Engineer: The binder covers a surface made mostly of loops on its target, a pentapeptide repeat-containing protein from Nostocales.

The target sequence is MRGADLRGSDLRGATLGQSCLEGADLSDADLRGAFLEEIFGNMDLTDANLMGAQVGIRDLRDAILCNTVMPDGSIRNDHC

The starting design, an 85-residue minibinder, is GINFRAIRKSKHAEFLSFLKEAPGMKKDELIDRNAELNAELISLLYELEEEVESEEEEEELEELISFFKSMQKAVHKRVQAILNN

The two are predicted to dock like this:
């Protein structure tokens, strides 16, 4: 479902498809170790934790990154 | 130079060792340890991207990234199978 509201969700280790993530609000979500399939558009990842998440073959350049823990464990603040 | 074959073997062995232990782990531990291994691998790949200098090394790195992408996907599926019984 596009534009999903997944704020604050515990999604550790989850498998999330492209259609679930397009325009999704994933602010405050815990995505450690999640598998995020292919092509990620305008997701909001403010305060999200993606440590160890497997993102598809695309990076997260189109997402909102504010206080976001990236897959390598580093923190990005591109949009704040 | 960069020993791509040694890196592939070493990291592959780490994930295989993890998979041998995985069925006995509690759910939170399984997820957290997989995430830690993934994060370490991703960090290493970023370091390698900064170190490669030649077209040949770039090609080897691309092959290594492709191998690990497939491996991580397979590991994720195995972890899901354990979590779902």

How do they meet?

Analyst: Every structure and outcome here is a prediction, with no measured affinity behind it. On the binder's second helix, Asp28 and Asp32 form salt bridges with the target's Arg12, and later residues lie along the target's Arg32, Met51, Gly52, Pro71 and Asp72. The third helix meets the target's Gly13, Thr15, Phe35 and Gln54.

Engineer: Take leucine in place of the binder's Ala35, on the second helix. Should that enhance or reduce affinity?

Analyst: It is expected to reduce it. Alanine rests against the target's Arg32. Leucine also reaches the target's Gly52, but both salt bridges to its Arg12 disappear, perhaps because the added bulk displaces the helix. Alanine stays.

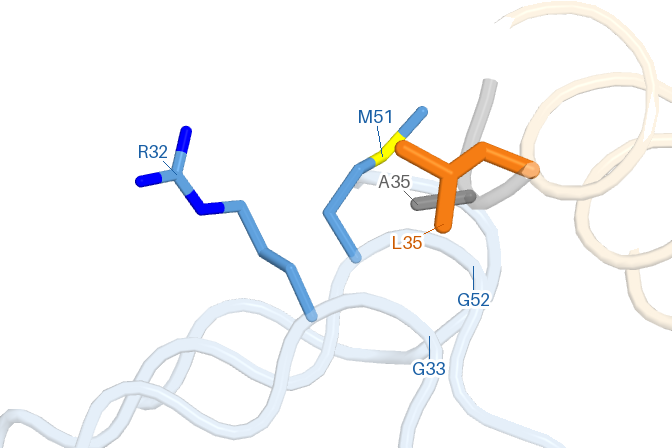
Leucine in place of Ala35, with the old side chain gray, the new one orange, and the target's Arg32, Gly33, Met51 and Gly52 blue. The close-ups each come from a single predicted structure, whose polar contacts are dashed; the discussion ignores those that don't recur across predictions.

Engineer: Which way does binding move with glutamine in place of Ile31, tyrosine in place of Ile42 and phenylalanine in place of Lys69?

Analyst: Predicted binding stays about flat. The binder shifts, bringing tyrosine onto the target's Ile57 and phenylalanine onto its Phe35 and Glu37. Salt bridges form with the target's Arg58, while its Arg12 loses both bridges and the contact from position 31. Gains seem to offset losses, and nothing is kept.

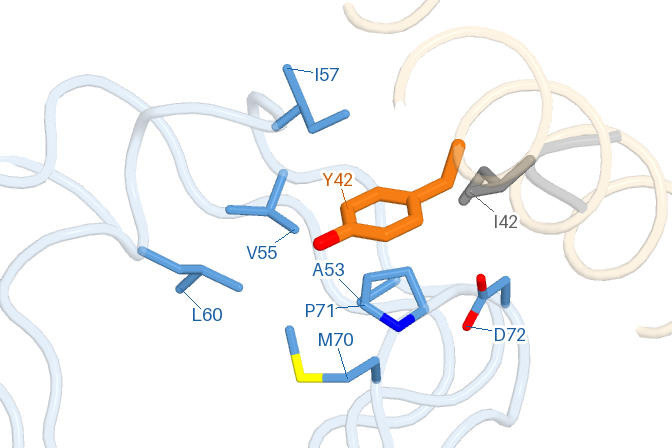
Tyrosine in place of Ile42, with target residues including Ile57, Pro71 and Asp72.

Engineer: With phenylalanine in place of Asn34, arginine in place of Glu36 and histidine in place of Tyr46, all on the second helix, is the mutant a stronger or weaker binder?

Analyst: Stronger, as modelled. Phenylalanine covers the target's Gly33, where asparagine has no steady contact, and arginine leans on the target's Met51, which glutamate only grazes. Histidine touches the target's Asp72 as tyrosine does, and adds a hydrogen bond. Any of these could outweigh the lost bridge from the binder's Asp32 to the target's Arg12. This becomes the best design so far.

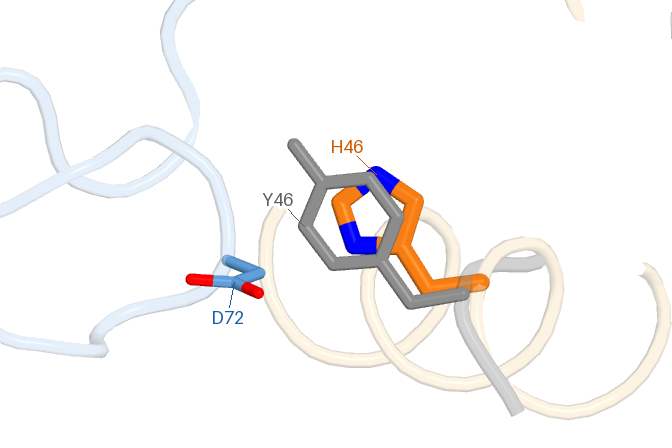
Histidine in place of Tyr46, beside the target's Asp72.

Engineer: Is alanine in place of Ser10, on the first helix, deleterious to binding?

Analyst: No, it is predicted to be neutral. Neither side chain holds a contact with the target, and serine remains.

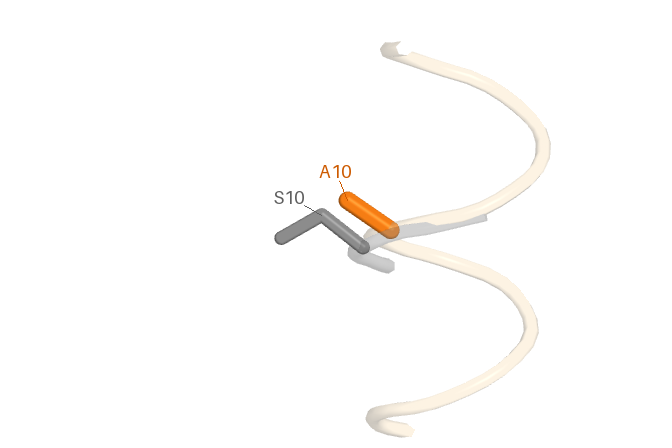
Alanine in place of Ser10, with no target residue near enough to draw.

Engineer: Against the best design so far, is glutamate in place of Asp28, glycine in place of Ala35 and glutamine in place of Ile42 better, worse or a tie?

Analyst: Far worse, and the prediction gives no reliable binding arrangement. The original residues engage the target's Arg12, Arg32, Pro71 and Asp72. Glutamate lengthens the acid, glycine tends to loosen helices, and glutamine makes a hydrophobic contact polar. Any could be responsible, and all are dropped.

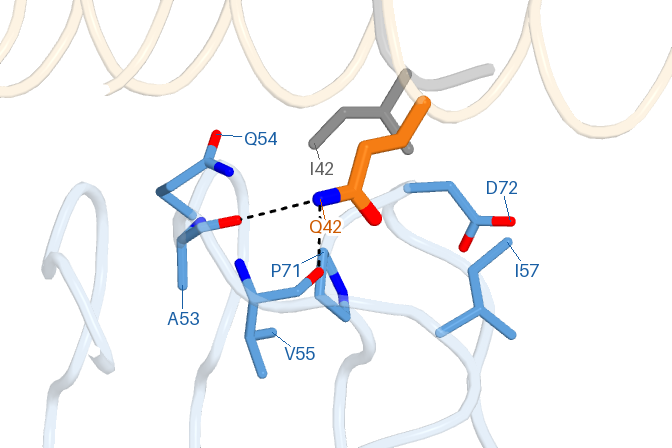
Glutamine in place of Ile42, with target residues including Ile57, Pro71 and Asp72.

Engineer: Is binding preserved, improved or reduced by tyrosine in place of Phe15, serine in place of Ala74 and alanine in place of Leu83?

Analyst: Improved, according to the prediction. These positions, on the first and third helices, have no steady target contact before or after, so the interface doesn't explain the gain. All three carry forward.

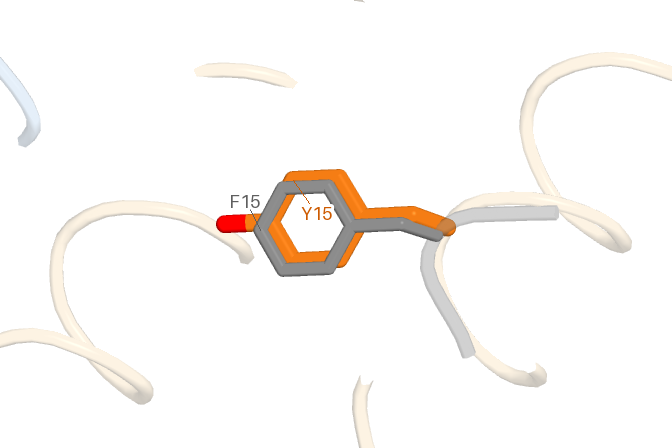
Tyrosine in place of Phe15, with no target residue close enough to show.

Engineer: Would aspartate in place of Lys69, on the third helix, enhance or reduce affinity?

Analyst: It is expected to do neither. Both residues only brush the target's Gln54, which probably explains why reversing the charge matters so little. Lysine stays.

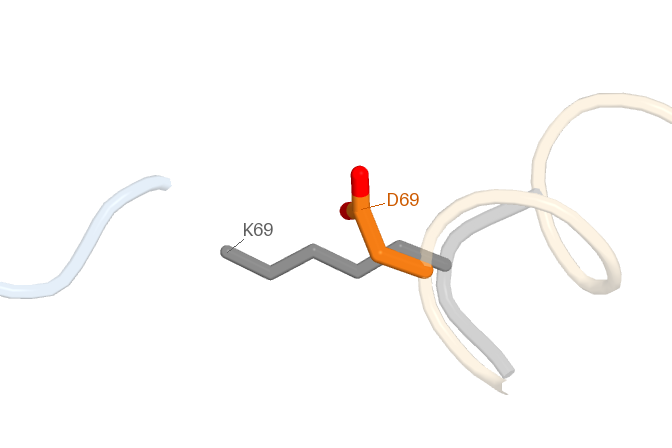
Aspartate in place of Lys69, with no target residue within drawing range.

Engineer: Where does binding go with arginine in place of Asp28, glutamate in place of Asp32 and lysine in place of Phe34?

Analyst: Sharply downward in the prediction, with no trustworthy complex. In the best design so far, the two aspartates pair with the target's Arg12 and Arg32 respectively, and phenylalanine covers its Gly33. New positive charges near those arginines plausibly repel them, though no substitution is isolated. None is adopted.

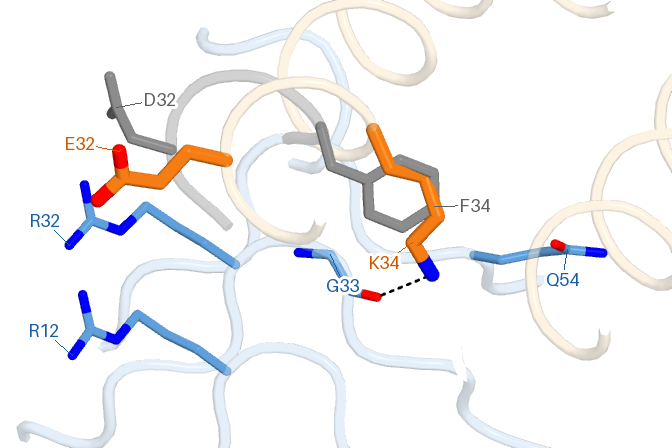
Lysine in place of Phe34 and glutamate in place of Asp32, with the target's Arg12, Arg32, Gly33 and Gln54.

Engineer: Does asparagine in place of Asp28, with glycine in place of Asn38 and phenylalanine in place of His46, make a stronger or weaker binder?

Analyst: A much weaker one is predicted, with no dependable placement. The substitutions remove the charge paired with the target's Arg12 and the groups that hydrogen-bond to its Gly52 backbone and Asp72. The blame can't be divided, and the originals stay.

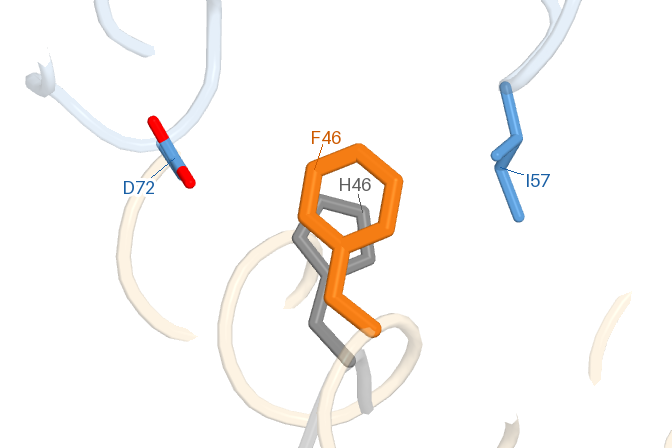
Phenylalanine in place of His46, near the target's Ile57 and Asp72.

Engineer: Is it deleterious to put proline in place of Asp28, arginine in place of Ala35 and alanine in place of Arg36?

Analyst: Yes, severely so in the model, which cannot settle on a complex. Proline cannot bridge to the target's Arg12 and may disturb the helix. Arginine brings bulk and like charge to where alanine meets the target's Arg32 and Met51. The binder's Arg36 is by now only skimming that methionine. This mutant is set aside.

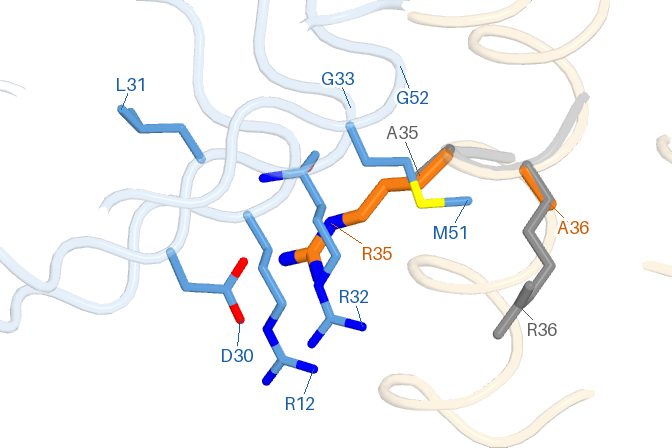
Arginine in place of Ala35 and alanine in place of Arg36, overlaid on the earlier design's pose, with target residues including Arg32 and Met51.

Engineer: Is valine in place of Ala39, on the second helix, better, worse or a tie?

Analyst: Worse, as computed. Alanine touches the target's Asp72, whereas valine meets its Met51. The binder also loses its salt bridge to the target's Arg32 and its hydrogen bond to Asp72. The branched side chain may be too large for a close fit, so alanine stays.

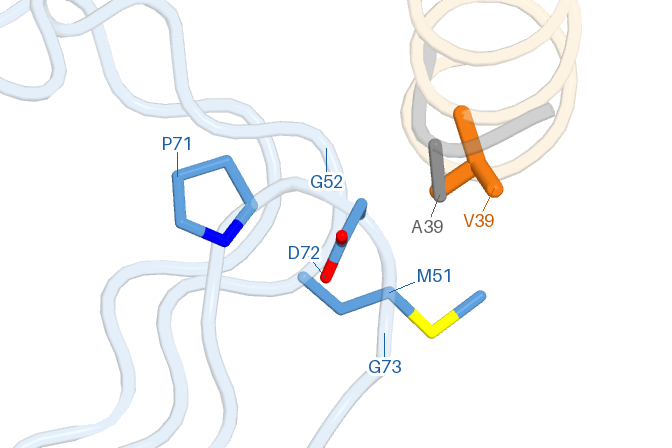
Valine in place of Ala39, with target residues including Met51, Pro71 and Asp72.

Engineer: Does threonine in place of Ile31, on the same helix, preserve, improve or reduce binding?

Analyst: Predicted binding is greatly reduced. Both residues lie against the target's Arg12, but the binder's Phe34 leaves the target's Gly33, and the third helix picks up contacts with the target's Gln54 and Thr15. That hardly explains so large a drop, especially since the earlier mutant with glutamine here, among other changes, ties. Isoleucine is retained.

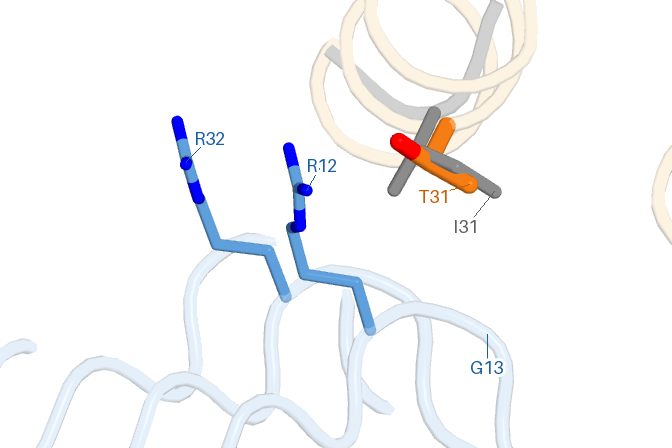
Threonine in place of Ile31, with the target's Arg12, Gly13 and Arg32.

Engineer: Should asparagine in place of Ala35 enhance or reduce affinity?

Analyst: It is expected to reduce it heavily, and no credible complex emerges. Alanine nestles against the target's Arg32 and Met51. With leucine also losing, and glycine and arginine appearing only in losing mutants, the spot seems sized for a methyl group. Alanine stays.

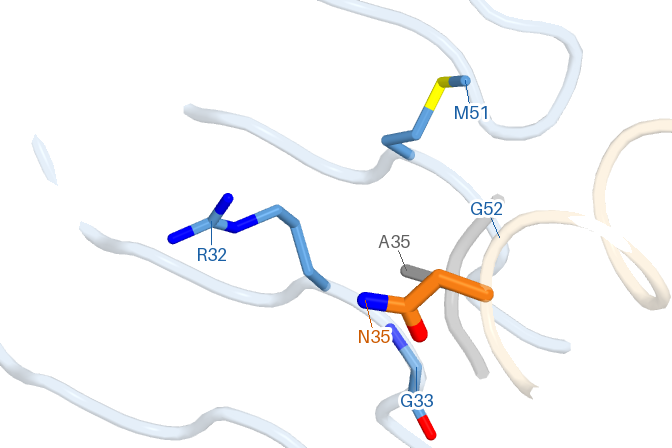
Asparagine in place of Ala35, with the target's Arg32, Gly33, Met51 and Gly52.

Engineer: Which direction does binding take with methionine in place of Gln72, on the third helix?

Analyst: Upward, by prediction. Both side chains rest on the target's Gln54, but the mutant adds a hydrogen bond to it through the backbone. Methionine's flexible, nonpolar chain may let the helix settle more snugly. This is now the best design so far.

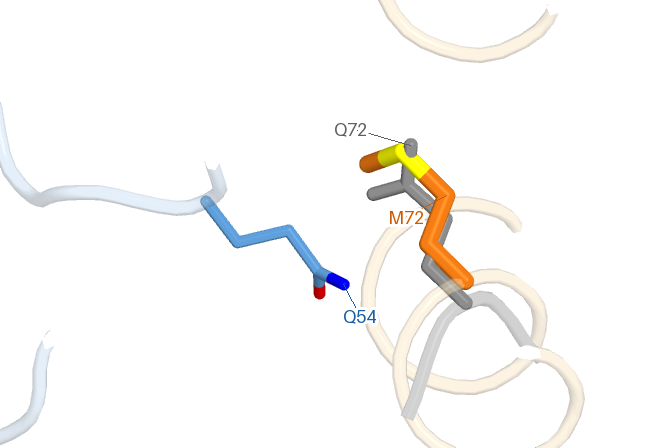
Methionine in place of Gln72, beside the target's Gln54.

Engineer: With methionine in place of Asn38, on the second helix, is the binder stronger or weaker?

Analyst: Much weaker, as modelled. Asparagine hydrogen-bonds to the backbone of the target's Gly52. Methionine touches that glycine and the target's Phe35 but cannot donate the bond, and the binder's Met72 loses its bond to the target's Gln54. Nonpolar contact seems a poor exchange here, so asparagine remains.

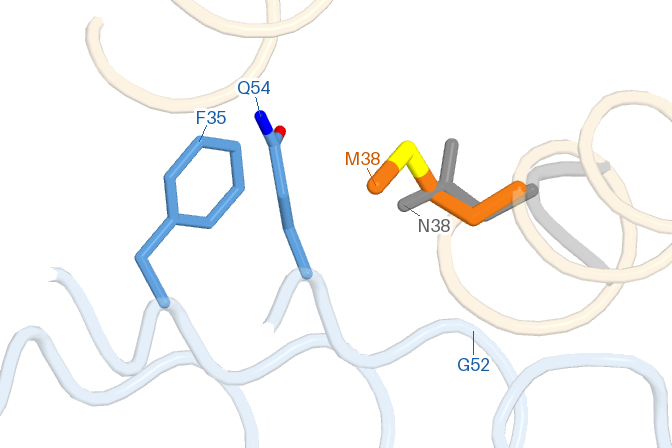
Methionine in place of Asn38, with the target's Phe35, Gly52 and Gln54.

Engineer: Are leucine in place of Asp28, glycine in place of Ala35 and glutamine in place of His76 deleterious together?

Analyst: Yes, the predicted loss is large, with no convincing arrangement. Besides giving up the charge facing the target's Arg12 and the methyl against its Arg32, the mutant replaces a ring that lies on the target's Phe35 and hydrogen-bonds to its Gly13 backbone. Their shares are unknown, and none is kept.

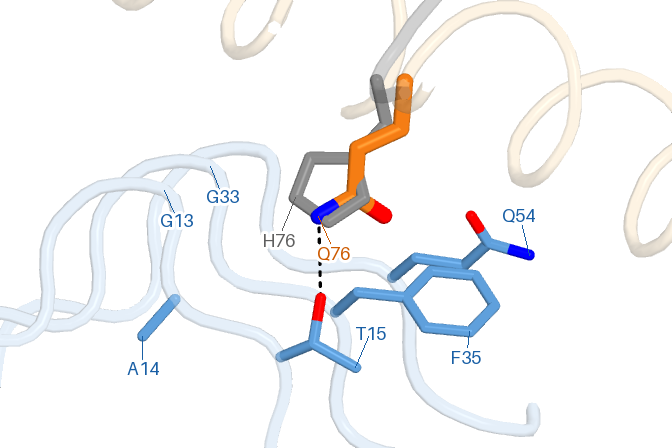
Glutamine in place of His76, with target residues including Gly13, Thr15 and Phe35.

Engineer: Better, worse or a tie for histidine in place of Asp28, methionine in place of Phe34 and valine in place of Ile42?

Analyst: Worse, the prediction says. Histidine touches the target's Arg12 without a salt bridge, methionine still covers its Gly33, and the shorter valine keeps its Asp72 but misses Pro71. The bridge to the target's Arg32 also goes. Lost charge pairing and thinner packing may both contribute, and the design stays unchanged.

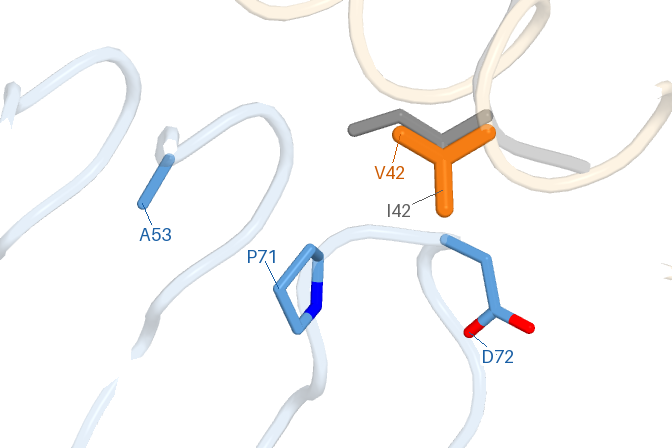
Valine in place of Ile42, with the target's Ala53, Pro71 and Asp72.

Engineer: Is binding preserved, improved or reduced with proline in place of Gly1, arginine in place of Lys69 and arginine in place of Gln80?

Analyst: Preserved, as computed. The binder's first residue has no steady target contact, and position 69 still only grazes the target's Gln54. At position 80, arginine keeps glutamine's hydrogen bond to the target's Gly13 backbone but loses the one to its Thr15. These are not carried forward.

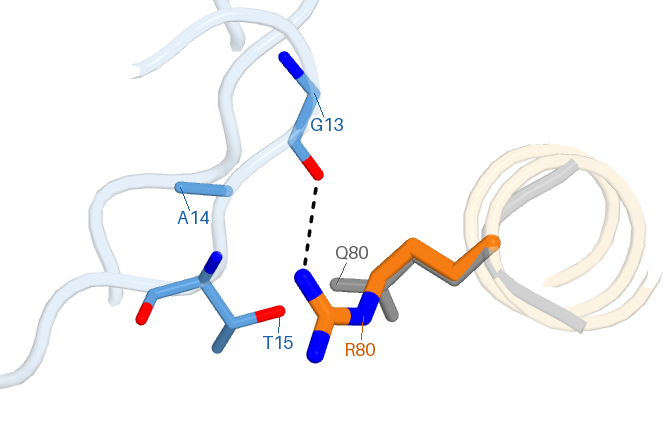
Arginine in place of Gln80, with the target's Gly13, Ala14 and Thr15.

Engineer: Would glutamine in place of Asp32, tyrosine in place of Ala39 and leucine in place of Gln80 enhance or reduce affinity?

Analyst: They are expected to reduce it steeply, leaving the binder's placement uncertain. Glutamine lacks the charge for the target's Arg32, tyrosine may crowd its Met51 and Asp72, and leucine's side chain cannot hydrogen-bond to its Gly13 or Thr15. No single cause is established, and all are dropped.

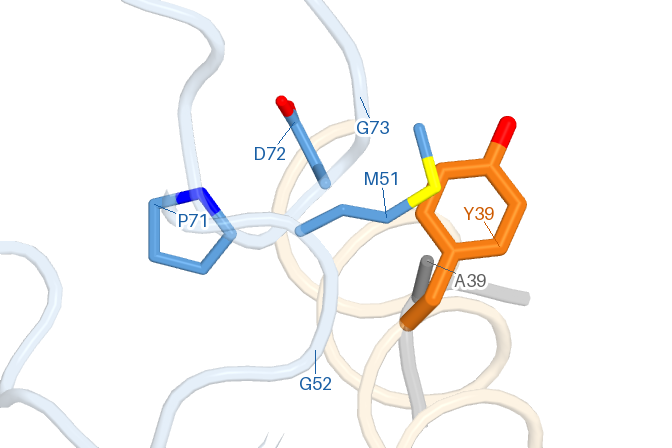
Tyrosine in place of Ala39, with target residues including Met51, Pro71 and Asp72.

Engineer: Which design is best overall?

Analyst: The one carrying Tyr15, Phe34, Arg36, His46, Met72, Ser74 and Ala83. It is predicted to bind far better than the start, with a confidently modelled interface.

Its sequence is GINFRAIRKSKHAEYLSFLKEAPGMKKDELIDRFARLNAELISLLHELEEEVESEEEEEELEELISFFKSMMKSVHKRVQAIANN

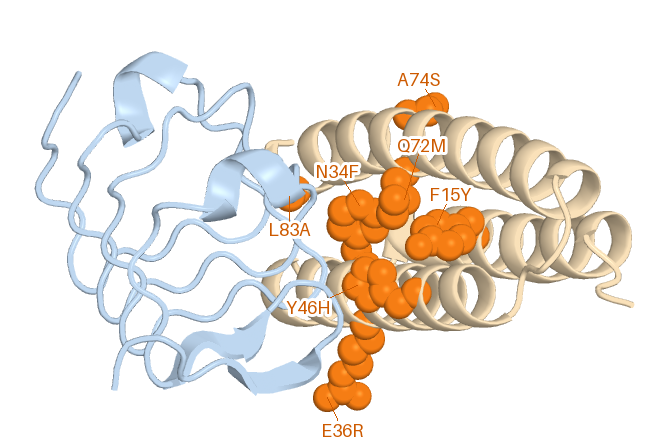
The whole final complex, with the target pale blue, the binder pale orange, and side chains that differ from the start as orange spheres.

Engineer: What does this target want from a binder?

Analyst: On the second helix, the predictions favor alanine at 35 and 39, isoleucine at 31 against the target's Arg12, and asparagine at 38 to bond with its Gly52 backbone. Single substitutions support those choices, and also methionine at 72, on the third helix, against the target's Gln54.

The evidence elsewhere comes from combined substitutions. It favors aspartates at 28 and 32 facing the target's Arg12 and Arg32, sizeable hydrophobic side chains at 34 and 42 over its Gly33 and Pro71, histidine at 46 for its Asp72, and hydrogen-bond donors at 76 and 80 for its Gly13 backbone.

The changes to avoid, on these predictions, are added bulk at 35 or 39, threonine at 31, trading away the hydrogen bond at 38, and probably positive charge beside the target's arginines.